Scientist: The target is the toluene efflux pump ttgABC operon repressor from Nocardia: MSENPPSTPRRDDSGTGPVGRAAVVAAVTEAAADLFAERGPAATSIRDIAERAGVNHGLVFRHLGAKDKLVGAVLSYLGEQSGALAAAGQLTATDPRLRRHLTVLARCILDGYPVGELQEQFPVVAMLIENLRPQMDSDRAAGLAVAHLAAFAMGWQLLEPFLRSAAGLRELTDAELRASIEAQAARMLRPDPTLP

The starting antibody Fv, numbered sequentially along each chain, is: VH: EVQLLESGGRLVQPGGSLTLSCAASGFALSKVDMSWLRQAPGKGLEWVSGILYVLNLKYYAASVKGRFTISRDNSKNTLYLQMNSLTADDTAVYYCAKEVPSKEKGYSFDYWGQGTLVTVSS VL: DIQMTQSPSTLSASVGDRVNITCRASQSIRDRLAWYQQKPGKAPKFLMYKATNLETGVPSRFSGSGSGTEFTLTISSLQPDDFATYYCQHTFDLHWTFGQGTKVEIK

Folding the sequences together gives this model.
Amino acid sequence: MSENPPSTPRRDDSGTGPVGRAAVVAAVTEAAADLFAERGPAATSIRDIAERAGVNHGLVFRHLGAKDKLVGAVLSYLGEQSGALAAAGQLTATDPRLRRHLTVLARCILDGYPVGELQEQFPVVAMLIENLRPQMDSDRAAGLAVAHLAAFAMGWQLLEPFLRSAAGLRELTDAELRASIEAQAARMLRPDPTLP
Amino acid sequence: EVQLLESGGRLVQPGGSLTLSCAASGFALSKVDMSWLRQAPGKGLEWVSGILYVLNLKYYAASVKGRFTISRDNSKNTLYLQMNSLTADDTAVYYCAKEVPSKEKGYSFDYWGQGTLVTVSS
Amino acid sequence: DIQMTQSPSTLSASVGDRVNITCRASQSIRDRLAWYQQKPGKAPKFLMYKATNLETGVPSRFSGSGSGTEFTLTISSLQPDDFATYYCQHTFDLHWTFGQGTKVEIK
């Protein structure tokens, strides 16, 4: 579980607190990401986000708009975070920050948000396809391989307690399961170039 | 100039442990896929373990799975191989190798270190 | 896993001879084959990629052919510098395997 960002105190009469649009947007986006991971966007009000971020709720609407635009902004932020970590070689398949990103994505989907239309860029997916494409026969084959990997990763993130119970894996340690997941993910990134 | 320098090979007792290091220069270790390979005296090449840089996915040959752990420290530009529960069958020269970054050349190993000898003997 | 089988295991030849080394894969690997040269006491040297393409700096007397399951490395006129062991490796998927090697000895 990632910790919430440091609270931004409410502005007092002396003008202390977050200054500038960028600082407010960052605080709000981070708070929204945590709340969406905890309860989903449908159960999260603009006021809830403003309280968590330590800003006035009017500033949330003013800078980020209605909830649909906020959901899109949060998904884009999480995608950029995951992409930057991956580009730096710092993202692992079990990283808590990736877990939060996938959880928010899933809750947004279940709450009926058109996440594929709201999120503009998919940096981790793009990086995986770029790495894989030269070994594959087509853009479609590379896309399918990465889509299979993404579905596999999301499935474990969202369904692990169920999968452990249903498949008789309750005795498996977290380390053993992680090693198994990582080994299978590596195979998915090096598939047969002709039959994805 | 790309260079790979392995170190840490020595004589160890059966059942012992050892960590090998591979210092990389001329490229960012965080942005390429890397492997450890080995060659027993008078024998052929055997792939041991690899790490895919995207998502840091680690994978192992069946003969070392559960005993060996590959890792890297991007701040030191160094690749590691932790070897536990060593047996005589693990006696070999160990190489670290870099995958070709050119996508047209496939998953070939274009640069190899000079190797470090691990001897497992009582 | 894909098995790579080289033949012959050892080959004796004279300077100037044409030398052929064969590599067979247990299933089609298309053109996903690399060749390496290893001299005694040295690390392997990357020689060829995708079955037929020479790596930069490799002498033109080396050539490669084949696809699918059968591959050949040819040295058109053997030189003293070519005494070495040669390995093929499939580059088809994650579980890379090498042939057992072909030692070329100068007669």
């Amino acid at each position: 579980m990632s910790e919430n960002p440091p609270s931004t105190p409410r502005r007092d009469d002396s003008g202390t607190g977050p200054v500038g649009r960028a600082a407010v947007v960052a605080a709000v986006t981070e708070a929204a990401a945590d709340l969406f991971a905890e309860r989903g966007p449908a159960a999260t009000s603009i006021r809830d986000i403003a309280e968590r971020a330590g800003v006035n709720h009017g500033l949330v609407f003013r800078h980020l708009g209605a909830k649909d635009k906020l959901v899109g902004a949060v998904l884009s932020y999480l995608g950029e975070q995951s992409g930057a970590l991956a580009a730096a070689g710092q993202l692992t398949a079990t990283d808590p920050r990736l877990r939060r990103h996938l959880t928010v994505l899933a809750r947004c989907i279940l709450d009926g948000y058109p996440v594929g239309e709201l999120q503009e860029q998919f940096p981790v997916v793009a990086m995986l396809i770029e790495n894989l494409r030269p070994q594959m026969d087509s853009d479609r084959a590379a896309g399918l391989a990465v889509a299979h990997l993404a579905a596999f990763a999301m499935g474990w993130q969202l369904l692990e307690p169920f999968l452990r119970s249903a498949a008789g894996l309750r005795e498996l340690t977290d380390a053993e399961l992680r090693a198994s997941i990582e080994a299978q993910a590596a195979r998915m990134l090096r598939p047969d170039p002709t039959l994805p | 100039e790309v260079q790979l320098l392995e170190s840490g090979g020595r004589l160890v007792q059966p059942g012992g442990s050892l960590t090998l290091s591979c210092a990389a220069s001329g490229f960012a270790l965080s942005k390429v896929d890397m492997s450890w390979l080995r060659q027993a005296p008078g024998k052929g090449l055997e792939w041991v373990s690899g790490i895919l840089y995207v998502l840091n996915l680690k994978y192992y040959a069946a003969s070392v799975k559960g005993r060996f752990t590959i890792s890297r420290d991007n701040s030191k530009n160094t690749l590691y191989l932790q070897m536990n529960s060593l047996t005589a069958d693990d006696t070999a020269v160990y190489y670290c190798a870099k995958e070709v970054p050119s996508k047209e050349k496939g998953y070939s190993f274009d640069y190899w270190g000079q190797g470090t000898l691990v001897t497992v003997s009582s | 896993d894909i098995q790579m089988t080289q033949s012959p295991s050892t080959l004796s030849a004279s300077v100037g001879d044409r030398v052929n080394i064969t590599c067979r894969a247990s299933q089609s690997i298309r053109d996903r084959l690399a060749w390496y040269q290893q001299k005694p006491g040295k690390a392997p040297k990357f020689l060829m990629y995708k079955a037929t393409n020479l790596e930069t700096g490799v002498p033109s007397r080396f050539s490669g052919s084949g696809s699918g399951t059968e591959f050949t490395l040819t040295i058109s006129s053997l030189q003293p510098d070519d005494f070495a062991t040669y390995y093929c490796q499939h580059t088809f998927d994650l579980h890379w395997t090498f042939g057992q090697g072909t030692k070329v000895e100068i007669k």

All structures and binding effects here are computed, not measured.

What does heavy-chain D33E/L52I/L55Y do?

Colleague: It is predicted to destabilize the complex severely. Originally, D33 in CDR-H1 forms a salt bridge with target R190. In CDR-H2, L52 rests against target A186 and L189, while L55 touches target L91 and makes a backbone-to-backbone hydrogen bond with target A93. The mutant has no reliable pose, so no single substitution can be blamed.

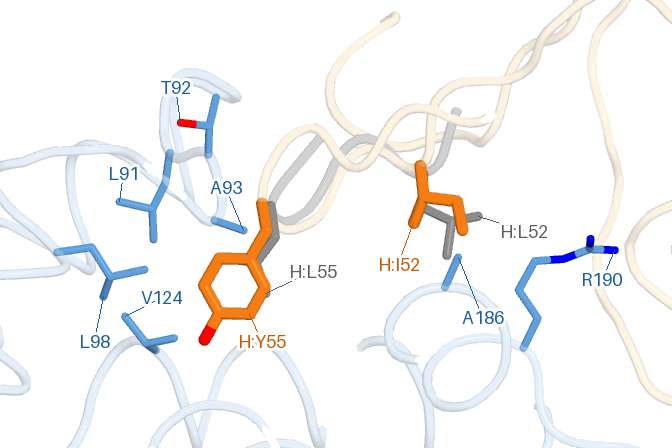
Heavy-chain L55Y and L52I near target L91, A93 and A186, with old side chains gray, new ones orange and target residues blue. These views use one predicted model apiece and draw its polar contacts as dashes; the discussion ignores those that don't recur across predictions.

Scientist: And light-chain H95F?

Colleague: Predicted binding is essentially unchanged. Either ring at this CDR-L3 position lies against target R187, although contacts from heavy-chain L57 to target A186 and light-chain R30 to target T194 disappear. The starting Fv remains the working design.

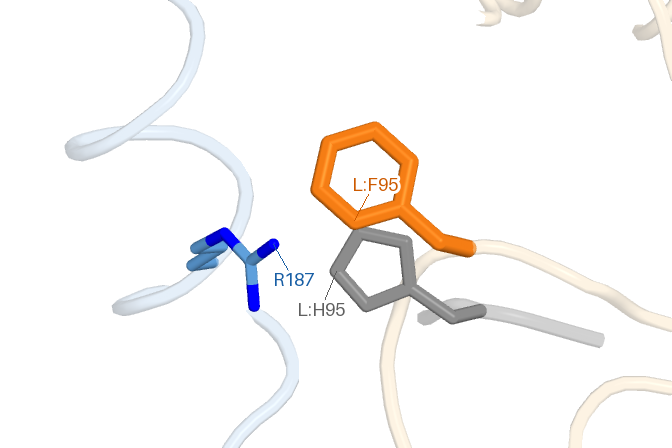
Light-chain H95F beside target R187.

Scientist: What about heavy-chain L55T?

Colleague: That alone is predicted to diminish binding drastically, leaving no trustworthy pose. Threonine could in principle keep the backbone hydrogen bond to target A93, but it is shorter, polar and branched near the backbone. I infer that leucine's fit against target L91 helps anchor the loop.

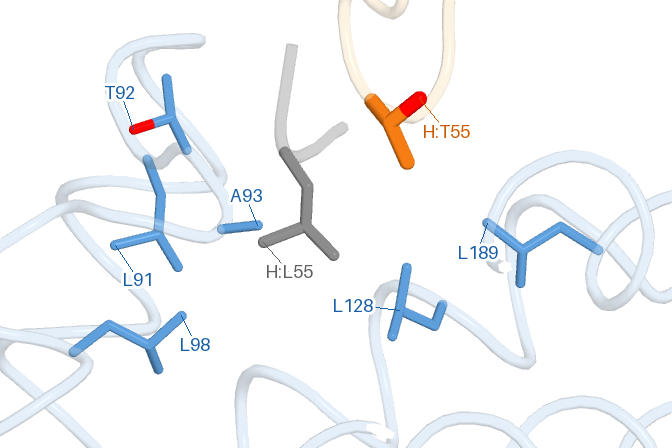
Heavy-chain L55T among target L91, T92, A93 and L98.

Scientist: How does heavy-chain L55I with light-chain F92E/D93G/L94I fare?

Colleague: Again, the complex is predicted to be strongly destabilized, with no dependable placement. In the working design's CDR-L3, F92 covers target D192 and P193, D93 grazes target R190, and L94 meets target A186, R187 and R190. A glutamate might be repelled by target D192, and isoleucine may not reproduce the fit of heavy-chain L55, but these effects cannot be separated.

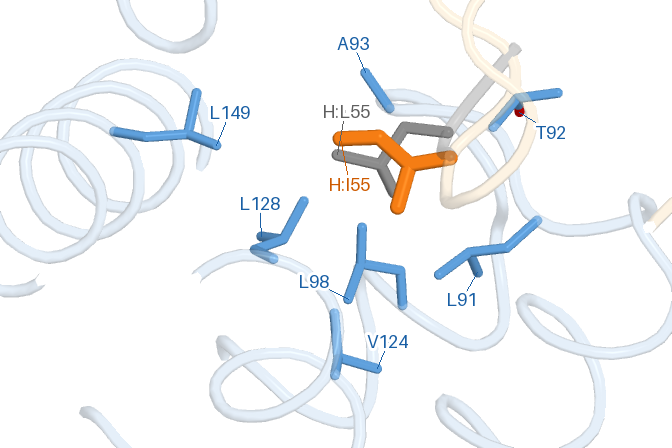
Heavy-chain L55I near target L91, A93, L98 and L128.

Scientist: And light-chain L94F by itself?

Colleague: It leaves predicted binding about level and is not kept. Phenylalanine covers target A186, R187 and R190 as leucine does, suggesting room for either hydrophobic group. Heavy-chain Y59 gains a hydrogen bond to target R190, while light-chain H95 loses touch with target R187.

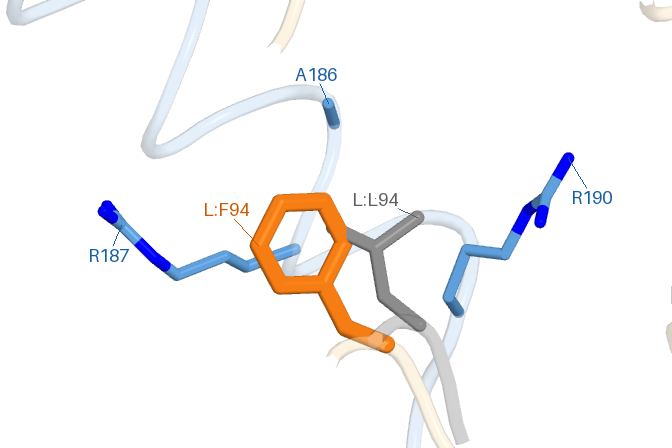
Light-chain L94F beside target A186, R187 and R190.

Scientist: What happens with heavy-chain E99D/K103N and light-chain F92L?

Colleague: The mutant is predicted to diminish binding sharply. In CDR-H3, E99 normally pairs with target R190, and K103 pairs with target E130 while touching target P134. Aspartate shortens the reach, asparagine removes the charge, and leucine replaces the ring on target P193. Any of these could matter, but there is no credible pose to inspect.

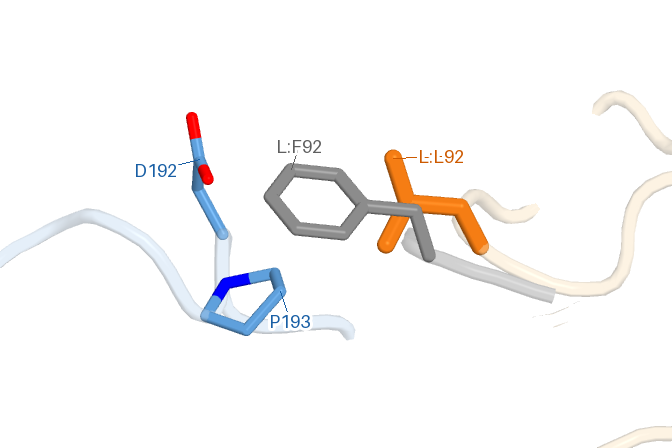
Light-chain F92L near target D192 and P193.

Scientist: How about heavy-chain K58N/E99P/G106E?

Colleague: This is predicted to destabilize the complex, and the antibody sits differently. Position 58 goes from brushing target E182 and A183 to a backbone hydrogen bond with target G89. Position 106 goes from skimming target Q135 to a salt bridge with target R187. Proline at 99 loses the salt bridge to target R190, and the new contacts apparently do not compensate for what is given up.

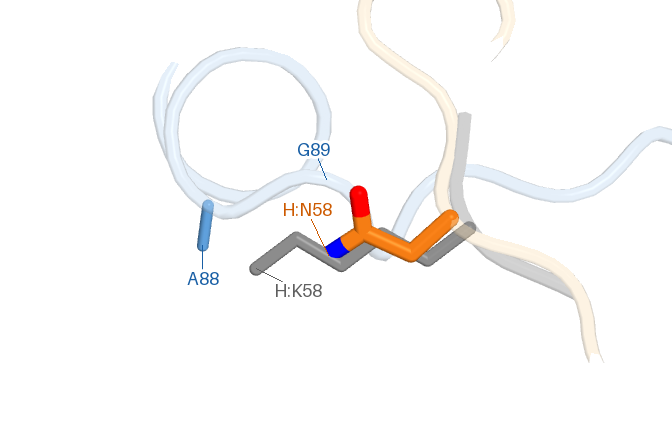
Heavy-chain K58N near target A88 and G89, with the old binder laid onto the new pose.

Scientist: What comes of heavy-chain L52M/V54I/N56Q with light-chain D93E?

Colleague: The combination is predicted to boost binding and becomes the working design. Flexible M52 keeps target A186 and L189 and also reaches R190. I54 touches target M127 and L128, as valine does. The longer Q56 moves its hydrogen bond from the backbone of target L91 to that of G89, and lies along L91 and T92.

Light-chain L94 gains a backbone hydrogen bond with target R190, though light-chain E93 approaches the like-charged target D192. Fuller CDR-H2 packing may explain the gain, but the credit belongs to the set.

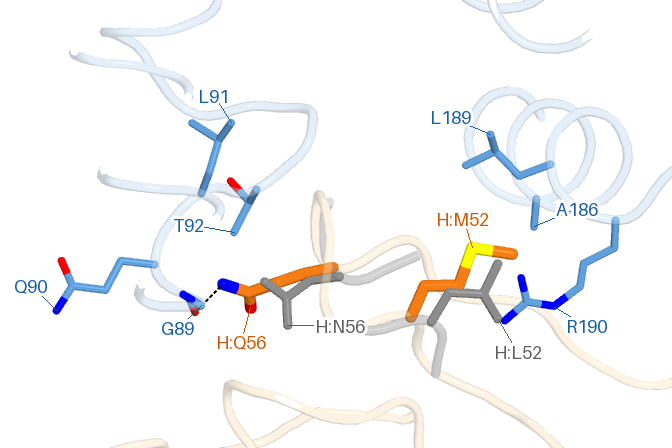
Heavy-chain N56Q and L52M with target G89, L91, T92, A186, L189 and R190.

Scientist: From there, what does heavy-chain Y53N with light-chain R32E/H95F do?

Colleague: Binding is predicted to diminish, so the working design stands. Heavy-chain Y53 loses its faint contact with target A86 and M127. Light-chain R32 in CDR-L1 hydrogen-bonds to the backbone of target Q135, whereas glutamate cannot donate that bond and makes no lasting contact. Light-chain F95 stays against target R187 without histidine's hydrogen bond. Heavy-chain contacts with target G89 also drop away.

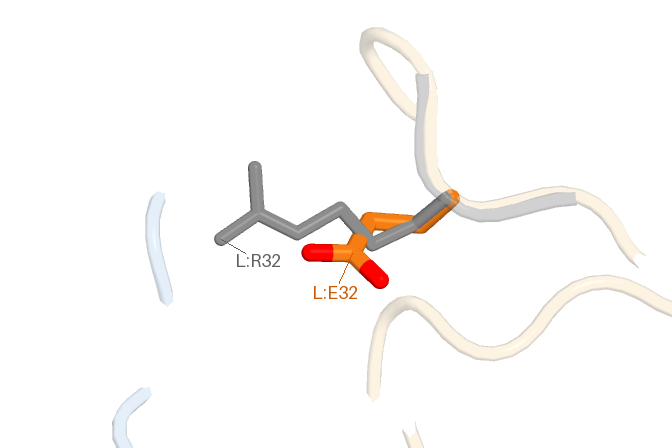
Light-chain R32E, with the old binder laid onto the new pose and no target residue close enough to draw.

Scientist: And light-chain H95F alone on this working design?

Colleague: Here it is predicted to stabilize the complex, and it is carried forward. The hydrogen bond to target R187 goes, but the ring contact stays, and heavy-chain K103 gains contact with target Q135. Aromatic rings often pair well with arginine, though the contacts do not clearly explain why this substitution is neutral in the starting Fv. The previous mutant's setback probably involves its other substitutions.

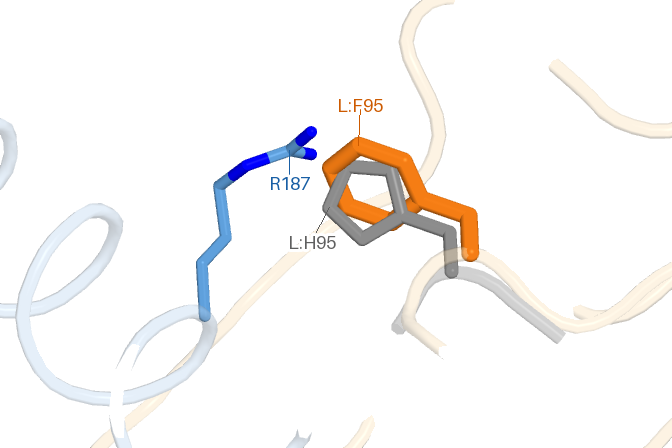
Light-chain H95F next to target R187.

Scientist: What about heavy-chain L29F/E104D/Y107N?

Colleague: Together they are predicted to boost binding, giving a new working design with a shifted pose. In CDR-H3, Y107 rests on target Q135 and R190, whereas N107 hydrogen-bonds to R190. Position 29 has no persistent target contact either way, and position 104 loses its light touch on target P134 and Q135.

Heavy-chain Y53 now meets target N131, and heavy-chain I54 trades target M127 for L132 and L189. The smaller, polar residue at 107 may allow this reseating, but it is not tested alone.

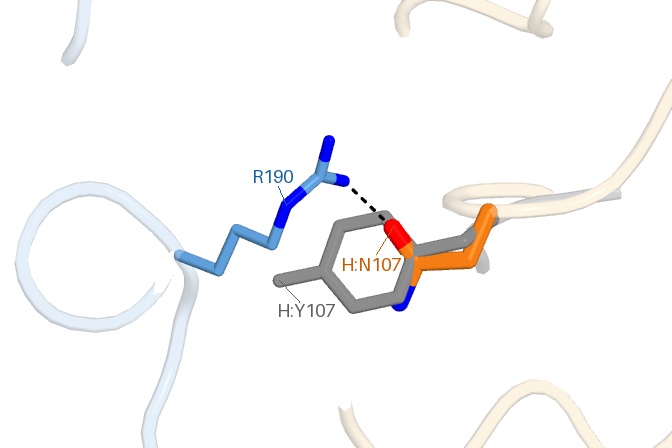
Heavy-chain Y107N beside target R190, with the old binder laid onto the new pose.

Scientist: How does heavy-chain Y53V/I54M with light-chain R32K/F92T compare?

Colleague: It is predicted to destabilize the complex and is set aside. Heavy-chain Y53 now hydrogen-bonds to the backbone of target N131, which valine only grazes. Light-chain F92 loses its packing on target P193, and light-chain R32 its marginal contact there. Heavy-chain M54 adds target L128 and N131 to L132 and L189, but the lost aromatic contacts plausibly outweigh that.

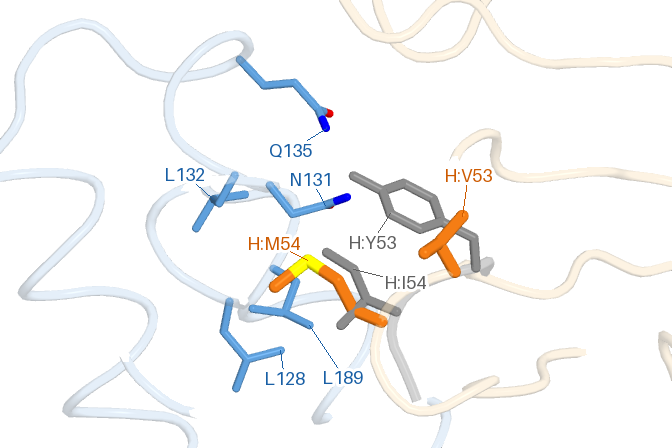
Heavy-chain I54M and Y53V with target L128, N131, L132 and L189.

Scientist: And heavy-chain L55R/K58E with light-chain F92L/F95W?

Colleague: Binding is predicted to diminish steeply, with no convincing pose. Arginine brings a charge where leucine nestles against target L91, T92 and A93. Heavy-chain K58 has a backbone hydrogen bond to target E182, which glutamate might repel. The light-chain rings on target P193 and R187 change too, so the cause is uncertain.

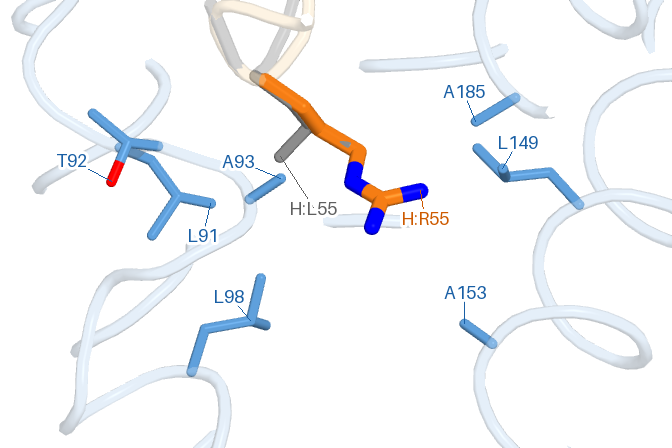
Heavy-chain L55R near target L91, A93, L98 and L149, with the mutant laid onto the earlier design's pose.

Scientist: What does heavy-chain G106P with light-chain R30V/W96P do?

Colleague: Predicted binding holds about steady, and the working design stays. Heavy-chain position 106 remains without a stable contact. Light-chain R30 gives up target T194, valine just brushing P193, and light-chain W96 gives up target R190. Possibly in compensation, heavy-chain M52 regains target R190, while light-chain R32 and F92 pick up target P193 and T194, respectively.

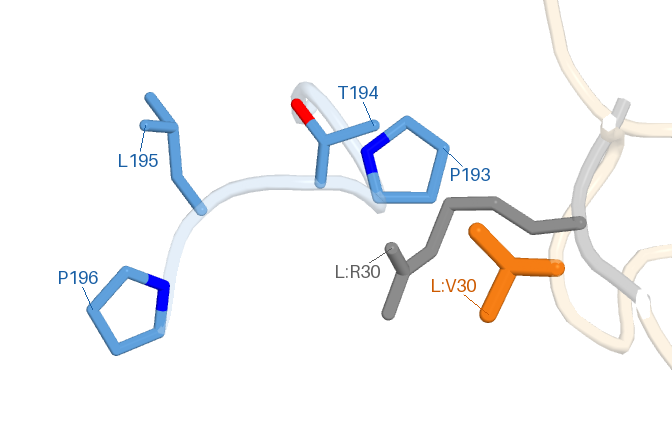
Light-chain R30V near target P193, T194, L195 and P196.

Scientist: Which design is best overall?

Colleague: The one carrying heavy-chain L29F/L52M/V54I/N56Q/E104D/Y107N and light-chain D93E/H95F. It has a confidently modelled interface and is predicted to bind far better than the start: VH: EVQLLESGGRLVQPGGSLTLSCAASGFAFSKVDMSWLRQAPGKGLEWVSGIMYILQLKYYAASVKGRFTISRDNSKNTLYLQMNSLTADDTAVYYCAKEVPSKDKGNSFDYWGQGTLVTVSS VL: DIQMTQSPSTLSASVGDRVNITCRASQSIRDRLAWYQQKPGKAPKFLMYKATNLETGVPSRFSGSGSGTEFTLTISSLQPDDFATYYCQHTFELFWTFGQGTKVEIK

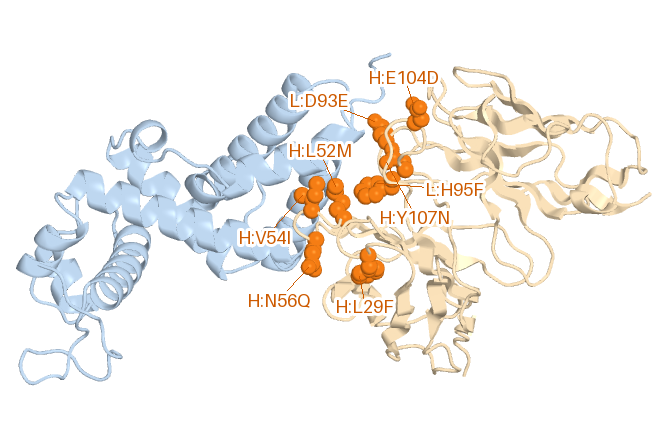
The final complex, target pale blue and binder pale orange, with side chains that differ from the start as orange spheres.

Scientist: So what does this target want from a binder?

Colleague: The predictions favor a largely hydrophobic CDR-H2, above all heavy-chain L55 against target L91 to A93. Heavy-chain M52, I54 and L57 cover target L132, A185, A186 and L189, while heavy-chain Y53 and Q56 hydrogen-bond to the target backbone at N131 and G89. Target R190 suits acidic and polar partners: heavy-chain D33, E99, Y59 and N107. On the light chain, the predictions favor phenylalanine at 95 against target R187, a hydrophobic residue at 94, and a ring at 92 on target P193.

They argue most directly against threonine at heavy-chain 55, and every other replacement there also belongs to a mutant without a reliable pose. More tentatively, since the evidence comes from combined substitutions, avoid altering the acids around target R190 or removing the rings of heavy-chain Y53 and light-chain F92.